The target is an Asp23/Gls24 family envelope stress response protein from Candidatus Atribacteria bacterium 4572_76, and the sequence used may be a single domain of it.

Target: MRKIGERAIVRPPFSYFGKLYVSENAILDIIIYTLKDFKEVVKLGKSQISIKEEGILINISLVLRYGENIPQVGLKIQKSLKKELEYITGINVILINIFVYKLKY

Starting nanobody: QVQLQESGGGLVQAGGSLRLSCAASGSIDSLGLFGWYRQAPGKQRELLASISSRGSPTYADSVKDRFTISRDNAKNTVYLQINSLKPEDTAVYYCNSLDANPGGDFDFYWGQGTQVTVSS

Predicted complex (target, then binder):
């Protein structure tokens, strides 16, 4: 079993049907599949997902294609990740920090 | 370390069919999710279909009744059957893959693309 992470509660429910949880692994899957669409992204390195009462904090490390406009690509990724994560999970995304640690031709 | 090579594109008349191939080679540890995309000139790249390592496909609504994705794990090859082609399907078609590494990193690979041109 590769990853067993924390569980985030999908908005505190008022439902009498029980609680709904989203695992750290499910959040990571959304990140991976969102990044897969970006030709500028060569590798997703280590990520850290911090689960708080007010939402989630995301720190990701990326290798980008050499020659891309890093600030523009970074902002595009941050916007797309926030949008997808919040749409799919309903969890507030507090911050997405990106560390571009390498470029590759 | 993984190389993806698309093939099977070409010129075809409207209503025709093509079968695109995406062959993976190199240092292949575990090939995960494959996707087929296309990009027409001046347009954004769009996802058409994906197929998981277990053969589970998904499709964009715009193509789900005309396109079929499949994979042959023995050959490390993914296929996209494109039927009932329209001039609007003219584009460069790309495959990509997502590989999960033992260290917890994820690699994204893209092919160079194959041109599909549909004449009216």
């Amino acid at each position: 079993m590769r990853k067993i992470g924390e569980r985030a509660i999908v908005r505190p429910p008022f439902s009498y049907f029980g609680k709904l949880y989203v695992s750290e692994n499910a959040i990571l899957d959304i990140i991976i599949y969102t990044l897969k669409d970006f030709k500028e992204v060569v590798k997703l390195g280590k990520s850290q997902i911090s689960i708080k009462e007010e939402g989630i904090l995301i720190n990701i490390s990326l290798v980008l294609r050499y020659g891309e406009n890093i600030p523009q690509v970074g902002l595009k990724i941050q916007k797309s990740l926030k949008k997808e994560l919040e749409y799919i999970t309903g969890i507030n995304v507090i911050l997405i920090n990106i560390f571009v640690y390498k470029l590759k031709y | 370390q993984v190389q993806l090579q698309e093939s099977g594109g070409g010129l075809v008349q409207a209503g025709g069919s093509l079968r695109l191939s995406c062959a993976a080679s190199g240092s292949i540890d575990s090939l995960g999710l494959f996707g087929w995309y296309r990009q027409a000139p001046g347009k954004q790249r769009e996802l058409l279909a994906s197929i998981s390592s277990r053969g589970s496909p998904t499709y964009a609504d715009s193509v789900k009744d005309r396109f079929t994705i499949s994979r042959d794990n023995a050959k490390n090859t993914v296929y996209l059957q494109i039927n009932s082609l329209k001039p609007e399907d003219t584009a460069v078609y790309y495959c990509n893959s997502l590989d999960a590494n033992p260290g917890g990193d994820f690699d994204f690979y893209w092919g160079q693309g194959t041109q599909v041109t549909v004449s009216s």

Numbering runs sequentially along each chain, with no antibody scheme applied. All structures and outcomes are computed rather than measured, each effect coming from a comparison of predicted interfaces.

The site on the target comprises a helix carrying Leu28, Ile32, Tyr33, Leu35, Lys36 and Asp37, a loop through Lys39, and a strand from Val42 to Lys46. The nanobody's CDR3 lies along that strand, making backbone hydrogen bonds from Phe106 and Phe108, while CDR1 and the framework meet the helix and loop. Each variant is built on the parent sequence, the best design up to that point, and compared with it.

## Variant 1: positions 33, 102 and 105

This variant combines p.Leu33Trp, p.Pro102Asp and p.Asp105Phe. In the starting nanobody, Leu33 rests against target Tyr33 and Lys36, Asp105 lies against target Lys43 and Gly45, and Pro102 has no consistent contact.

Predicted affinity falls sharply, and the parent sequence stays. No reliable binding mode emerges, so the loss cannot be traced to a particular mutation.

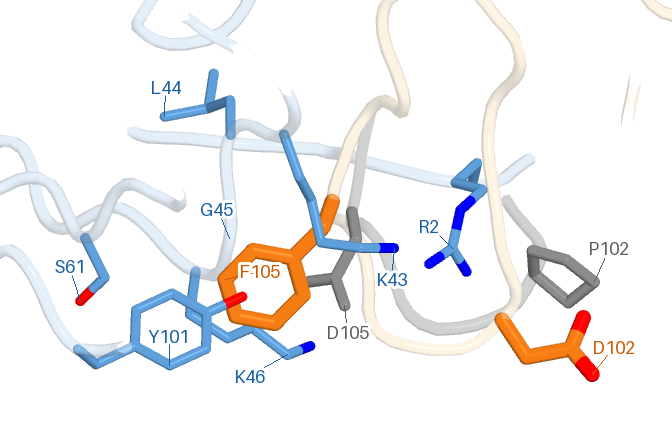
p.Asp105Phe and p.Pro102Asp laid onto the parent's pose near target Lys43 to Lys46, with old side chains gray, new ones orange and target residues blue. Only one of the repeated predictions is pictured each time, with dashes for its possible hydrogen bonds; the discussion ignores those that don't recur across predictions.

## Variant 2: positions 34, 54 and 106

Next come p.Phe34Met, p.Arg54Gly and p.Phe106Tyr. Phe34 only grazes target Lys36 and Arg54 makes no lasting contact, while Phe106 sits against target Leu28, Ile32 and Leu44.

The variant outperforms in silico and becomes the parent sequence. Tyr106 loses target Leu28 but keeps the other contacts, including the backbone bond to Leu44, and binder Asp105 gains a salt bridge to target Lys43. Tyrosine preserves an aromatic ring on this hydrophobic patch, though any of the mutations could be responsible for the gain.

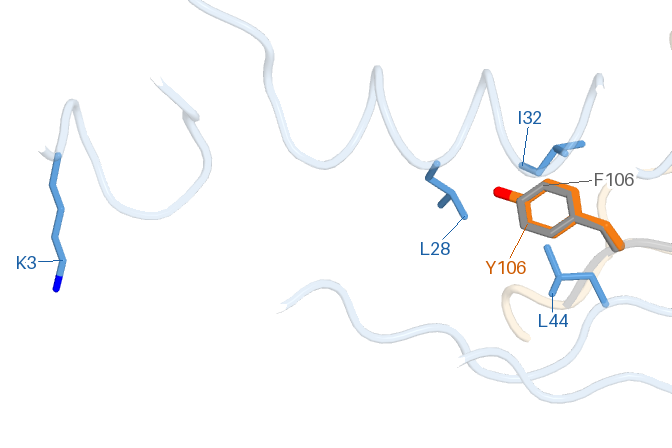
p.Phe106Tyr beside target Leu28, Ile32 and Leu44.

## Variant 3: positions 96, 104 and 106

Here the mutations are p.Asn96Gly, p.Gly104Asn and p.Tyr106Asp. Asn96 hydrogen-bonds to target Lys36, Gly104 brushes target Gly45, and Tyr106 covers target Ile32 and Leu44.

The result underperforms badly in silico, with no dependable pose. A small, charged aspartate on a hydrophobic patch is a plausible cause, but it is not tested alone.

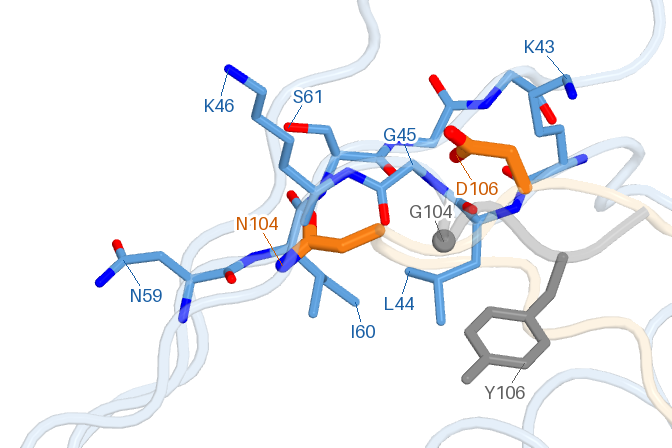
p.Tyr106Asp and p.Gly104Asn laid onto the parent's pose near target Lys43 to Lys46.

## Variant 4: positions 35, 105 and 107

This variant carries p.Gly35Leu, p.Asp105Phe and p.Asp107Glu. Gly35 lies just within reach of target Lys36, and both aspartates form salt bridges with target Lys43.

Predicted affinity drops steeply, and the nanobody cannot be placed with confidence. Crowding at position 35 or disturbed charge pairing might contribute, but there are no contacts to check.

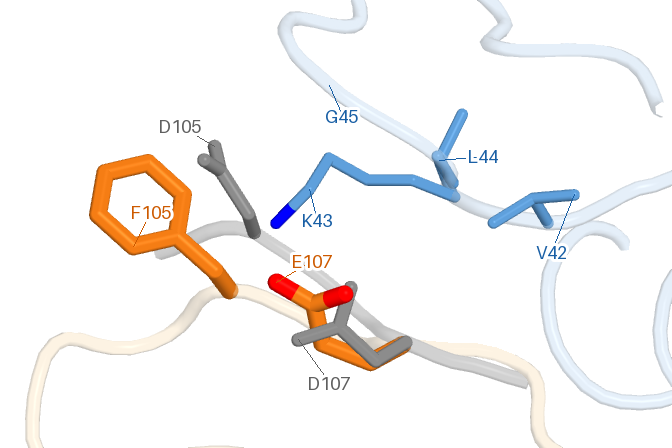
p.Asp105Phe and p.Asp107Glu laid onto the parent's pose beside target Val42 to Gly45.

## Variant 5: position 29

The single mutation p.Asp29His replaces a CDR1 residue that has no regular contact with the target.

Predicted affinity rises, and His29 is carried forward. It makes no regular contact either, and binder Leu98 loses its contact with target Ile32. The contacts do not explain the improvement.

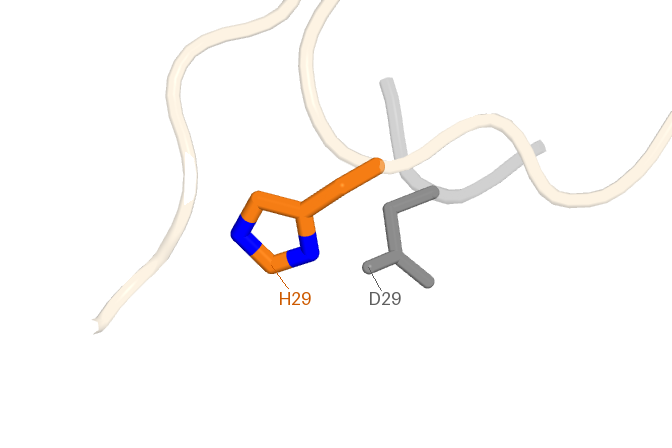
p.Asp29His, with no target residue close enough to draw.

## Variant 6: position 106

With p.Tyr106Glu, an acid replaces the ring lying on target Ile32 and Leu44.

The variant underperforms by a wide margin in silico. Glu106 retains the backbone bond to target Leu44 and still touches Ile32, but no longer packs against Leu44. Backbone pairing alone appears insufficient: a carboxylate prefers water and probably makes a poor cover for these hydrocarbon side chains.

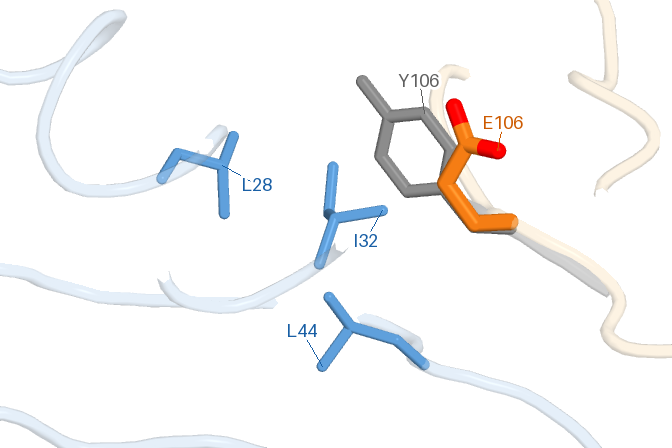
p.Tyr106Glu beside target Leu28, Ile32 and Leu44.

## Variant 7: positions 33, 96 and 106

The mutations are p.Leu33Tyr, p.Asn96Gln and p.Tyr106Val. Leu33 contacts target Tyr33 and Lys36, Asn96 bonds to and leans on that lysine, and Tyr106 spans target Ile32 and Leu44.

Predicted affinity falls. The binder's new Tyr33 touches only Lys36, Gln96 keeps only a bond to that lysine's backbone, and Val106 loses packing against target Leu44. Binder Tyr37 gains a bond to Lys36, but thinner packing at all three positions may outweigh it.

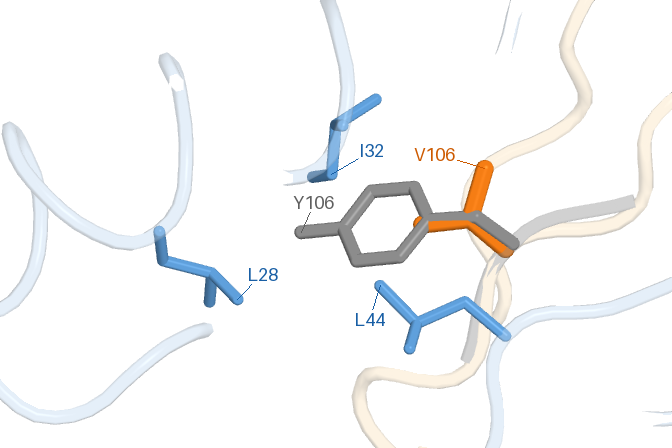
p.Tyr106Val beside target Leu28, Ile32 and Leu44.

## Variant 8: positions 97, 105 and 106

This variant brings together p.Ser97Tyr, p.Asp105Glu and p.Tyr106Leu. Ser97 skims target Lys36, Asp105 now rests on target Gly45, and Tyr106 lies over target Ile32 and Leu44.

It heavily underperforms in silico and yields no trustworthy pose. Leucine keeps position 106 hydrophobic, so either shape matters there too or the other mutations do the damage.

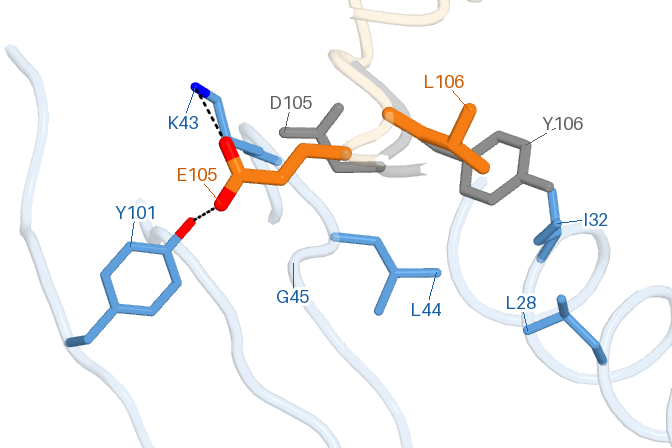
p.Tyr106Leu and p.Asp105Glu near target Leu28, Ile32, Lys43, Leu44 and Gly45.

## Variant 9: positions 104, 106 and 107

Three CDR3 residues change through p.Gly104Arg, p.Tyr106Lys and p.Asp107Tyr. Gly104 grazes target Gly45, Tyr106 covers target Ile32 and Leu44, and Asp107 pairs with target Lys43.

Predicted affinity falls a long way. Arg104 finds no stable partner, Lys106 loses packing against target Leu44, and Tyr107 trades the salt bridge for a hydrogen bond and packing with Lys43. Adding two positive charges and removing a negative one probably suits this lysine-rich site poorly.

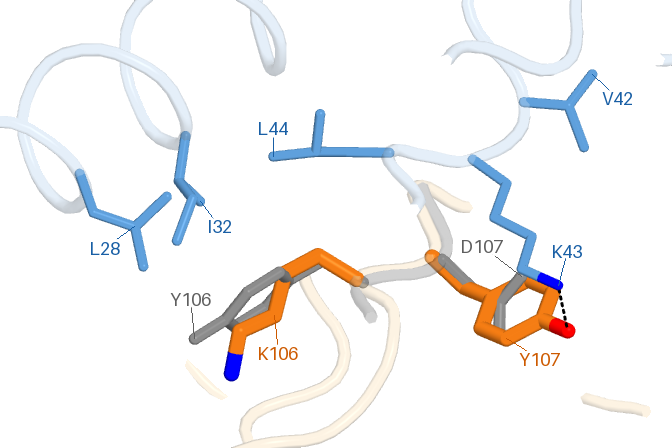
p.Tyr106Lys and p.Asp107Tyr beside target Leu28, Ile32 and Val42 to Leu44.

## Variant 10: position 108

The mutation p.Phe108Glu replaces a ring lodged between helix and strand. Phe108 touches target Ile32, Leu35, Lys36 and Val41 through Leu44, and bonds to the backbone of Val42.

In silico, the variant underperforms severely. The nanobody adopts a different pose, with Glu108 only glancing off target Lys39 and Arg65. The phenylalanine likely anchors the interface in a largely nonpolar pocket where a charge is costly to bury.

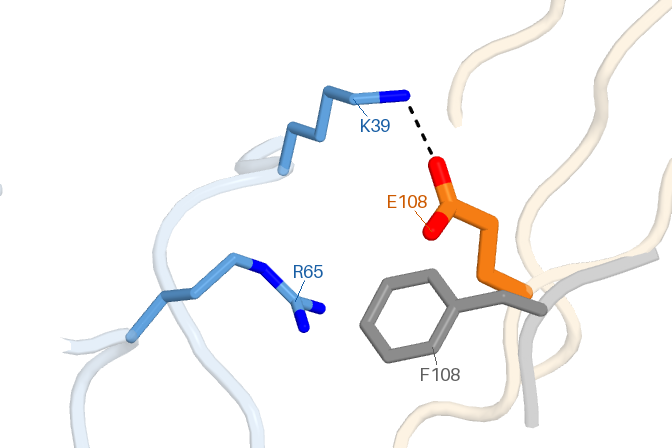
p.Phe108Glu, with the old binder laid onto the new pose, near target Lys39 and Arg65.

## Variant 11: positions 33, 96 and 105

Here p.Leu33Ala and p.Asn96Arg accompany p.Asp105Glu. Leu33 leans on target Tyr33 and Lys36, Asn96 bonds to that lysine, and Asp105 contacts target Gly45.

Predicted affinity falls markedly. Glu105 gains a salt bridge to target Lys43, but Ala33 hardly reaches the helix. Arg96 bonds to the target backbone at Phe38, Lys39 and Val41, while binder Tyr37 and Arg45 lose their bonds to target Asp37. The weakened grip on the helix seems to cost more than the new bonds return.

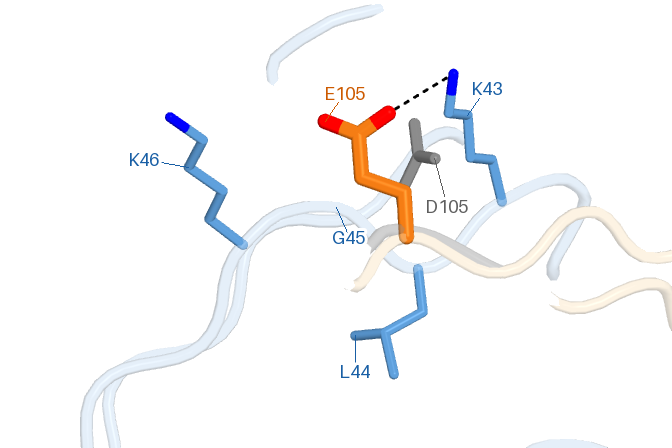
p.Asp105Glu beside target Lys43 to Lys46.

## Variant 12: position 35

With p.Gly35Arg, a long cationic side chain replaces a glycine that scarcely contacts target Lys36.

The variant strongly underperforms in silico. Arg35 forms a salt bridge with target Asp37, bonds to the backbone of target Tyr33 and lies against Lys36. However, binder Asn96 and Leu98 lose packing against the helix. Added bulk may disturb the neighbours' fit, however attractive the new contacts look.

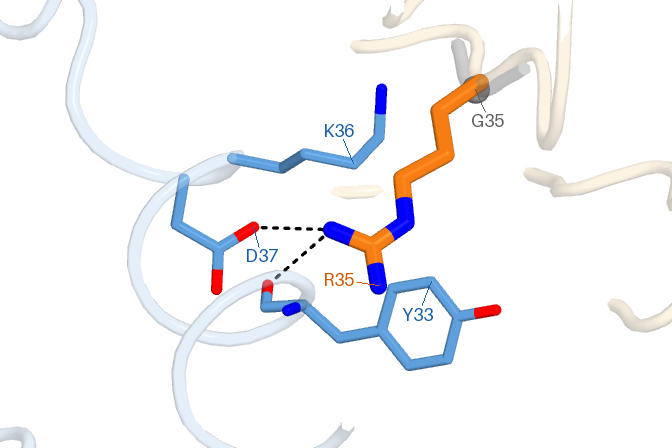
p.Gly35Arg beside target Tyr33, Lys36 and Asp37.

## Variant 13: positions 33, 107 and 108

This variant combines p.Leu33Trp, p.Asp107Val and p.Phe108Leu. Leu33 contacts target Tyr33 and Lys36, Asp107 pairs with target Lys43, and Phe108 fills the pocket between helix and strand.

Predicted affinity plunges, and no credible pose is found. Removing the acid, shrinking the anchor and enlarging residue 33 could each contribute.

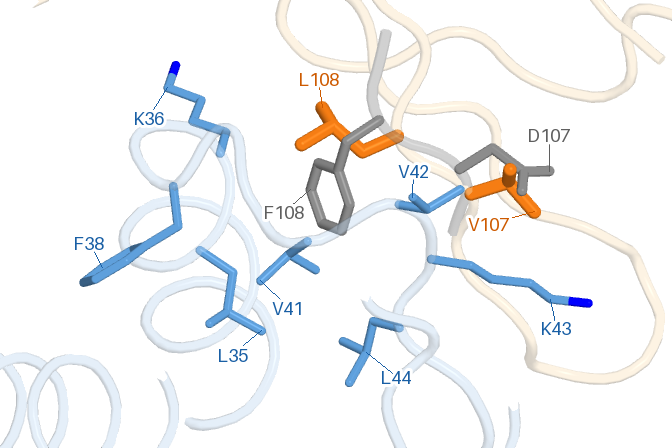
p.Phe108Leu and p.Asp107Val near target Leu35, Lys36 and Val41 to Leu44.

## Variant 14: positions 33, 35 and 97

The mutations are p.Leu33Met, p.Gly35Ala and p.Ser97Glu. All three original residues border target Lys36, Gly35 and Ser97 only lightly, and Leu33 also touches target Tyr33.

The variant underperforms in silico. Met33 keeps only the tyrosine contact, Ala35 still grazes Lys36, and Glu97 finds no lasting partner. Binder Asn96 loses its bonds to Lys36 while binder Tyr37 gains one. A poorer overall fit around the lysine is possible, but the cause is unresolved.

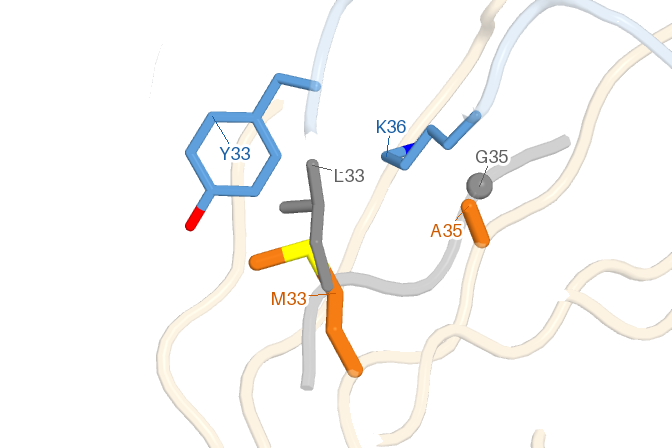
p.Leu33Met and p.Gly35Ala beside target Tyr33 and Lys36.

## Variant 15: positions 33, 98 and 101

Next are p.Leu33Ile, p.Leu98Val and p.Asn101Leu. Both leucines rest on target Tyr33 and Lys36, while Asn101 brushes target Lys43.

Predicted affinity rises, making this the parent sequence. Ile33 keeps both contacts, Val98 exchanges target Tyr33 for Ile32, and Leu101 stays peripheral. Binder Tyr106 now reaches target Leu28, and binder Tyr37 bonds to Lys36. The compact, branched side chains may seat the helix better, although no mutation can be credited individually.

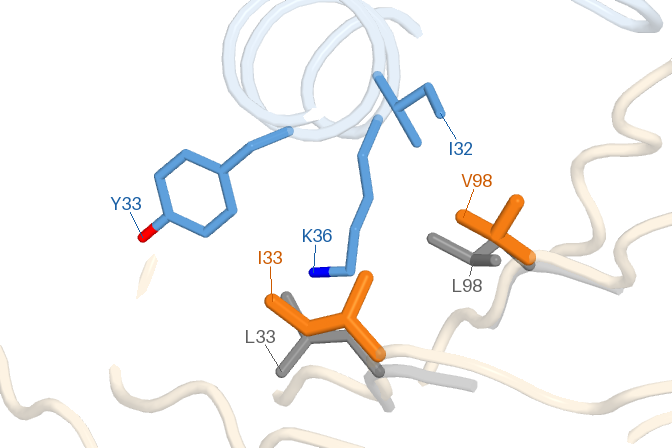
p.Leu98Val and p.Leu33Ile beside target Ile32, Tyr33 and Lys36.

## Variant 16: position 96

On its own, p.Asn96Gly removes a side chain that lies against target Lys36 and hydrogen-bonds to it.

Predicted affinity is essentially unchanged, and the parent keeps Asn96. Gly96 has no consistent contact, while binder Tyr37 shifts its bond to the lysine's backbone and may partly compensate. The asparagine's bonds appear dispensable in this background, which points suspicion in variant 3 toward the other mutations.

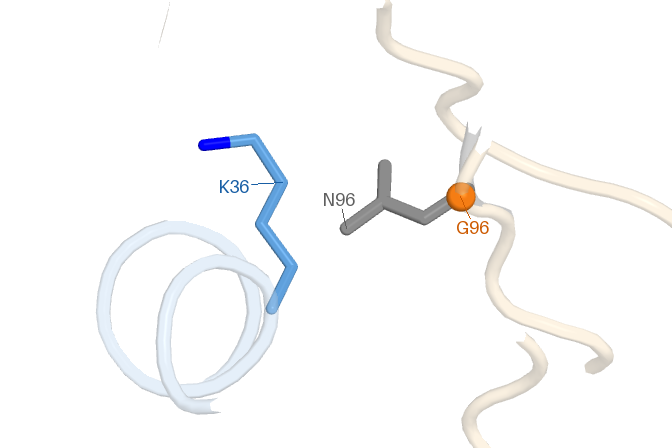
p.Asn96Gly beside target Lys36.

## Variant 17: positions 35, 101 and 106

This variant carries p.Gly35Glu, p.Leu101Tyr and p.Tyr106Met. Gly35 and Leu101 lightly touch target Lys36 and Lys43 respectively, and Tyr106 covers target Leu28, Ile32 and Leu44.

It underperforms greatly in silico, and the pose shifts. Glu35 pairs with target Lys39, the binder's Tyr101 grazes target Ile32, and Met106 moves into the pocket Phe108 had occupied, bonding to target Val42. Binder Tyr37 loses its bonds to the helix. The altered strand pairing probably fits less well.

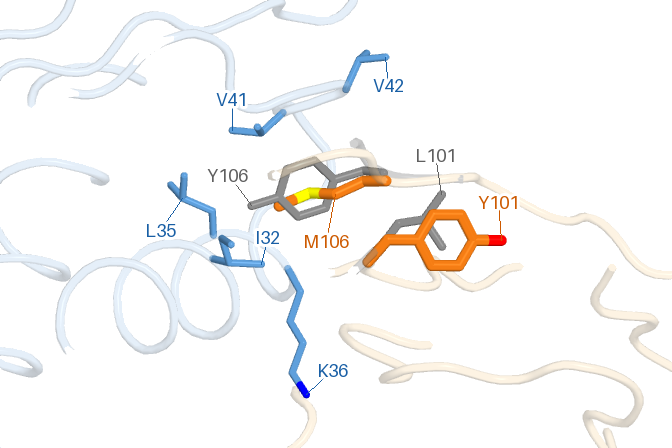
p.Tyr106Met and p.Leu101Tyr, with the old binder laid onto the new pose, near target Ile32, Leu35, Lys36, Val41 and Val42.

## Variant 18: position 50

The mutation p.Ser50Ala removes a hydroxyl from a CDR2 residue in faint contact with target Tyr33 and Lys36.

Predicted affinity holds about level, and Ser50 stays. Ala50 still skims Lys36, suggesting that the hydroxyl adds little.

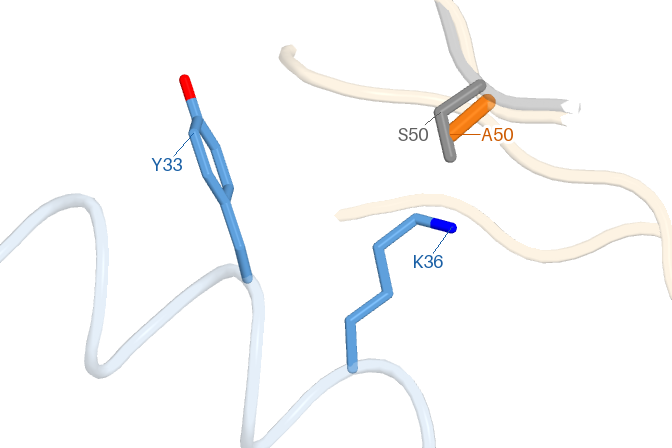
p.Ser50Ala beside target Tyr33 and Lys36.

## The resulting design

Variant 15 is the best overall, with a confidently modelled interface and a predicted affinity far above that of the starting nanobody. It carries p.Asp29His, p.Leu33Ile, p.Phe34Met, p.Arg54Gly, p.Leu98Val, p.Asn101Leu and p.Phe106Tyr.

Final sequence: QVQLQESGGGLVQAGGSLRLSCAASGSIHSLGIMGWYRQAPGKQRELLASISSGGSPTYADSVKDRFTISRDNAKNTVYLQINSLKPEDTAVYYCNSVDALPGGDYDFYWGQGTQVTVSS

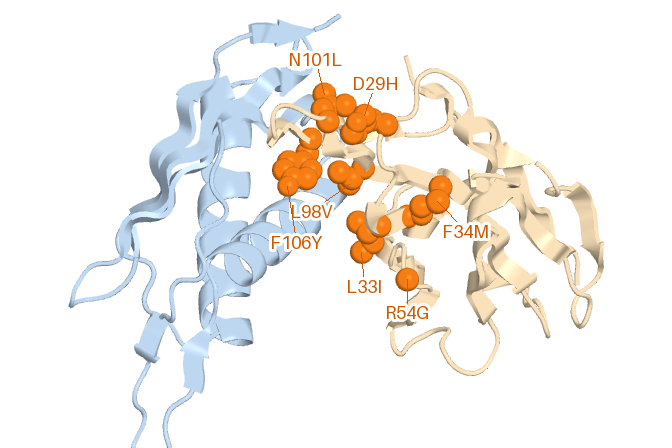
The whole final complex, with the target pale blue, the binder pale orange and side chains that differ from the start as orange spheres.

## What this target wants

The predictions favor two aromatic residues on a CDR3 that pairs with the target strand. Phe108 fills the pocket between helix and strand, while tyrosine or phenylalanine at 106 covers target Leu28, Ile32 and Leu44. Between them, the best design keeps Asp107 paired with target Lys43, though its contribution is never isolated.

Against the helix, the favored design has branched hydrophobic residues at binder positions 33 and 98, glycine at 35, and framework Tyr37 and Arg45 bonding to target Asp37. Binder positions 50 and 96 tolerate the smaller residues tried, and histidine at 29 helps for reasons the contacts do not reveal.

The predictions argue most directly against glutamate at 106 or 108 and arginine at 35. More tentatively, they discourage any nonaromatic residue at 106 or added bulk at 35, and they suggest that a new salt bridge is a poor trade for disturbed packing.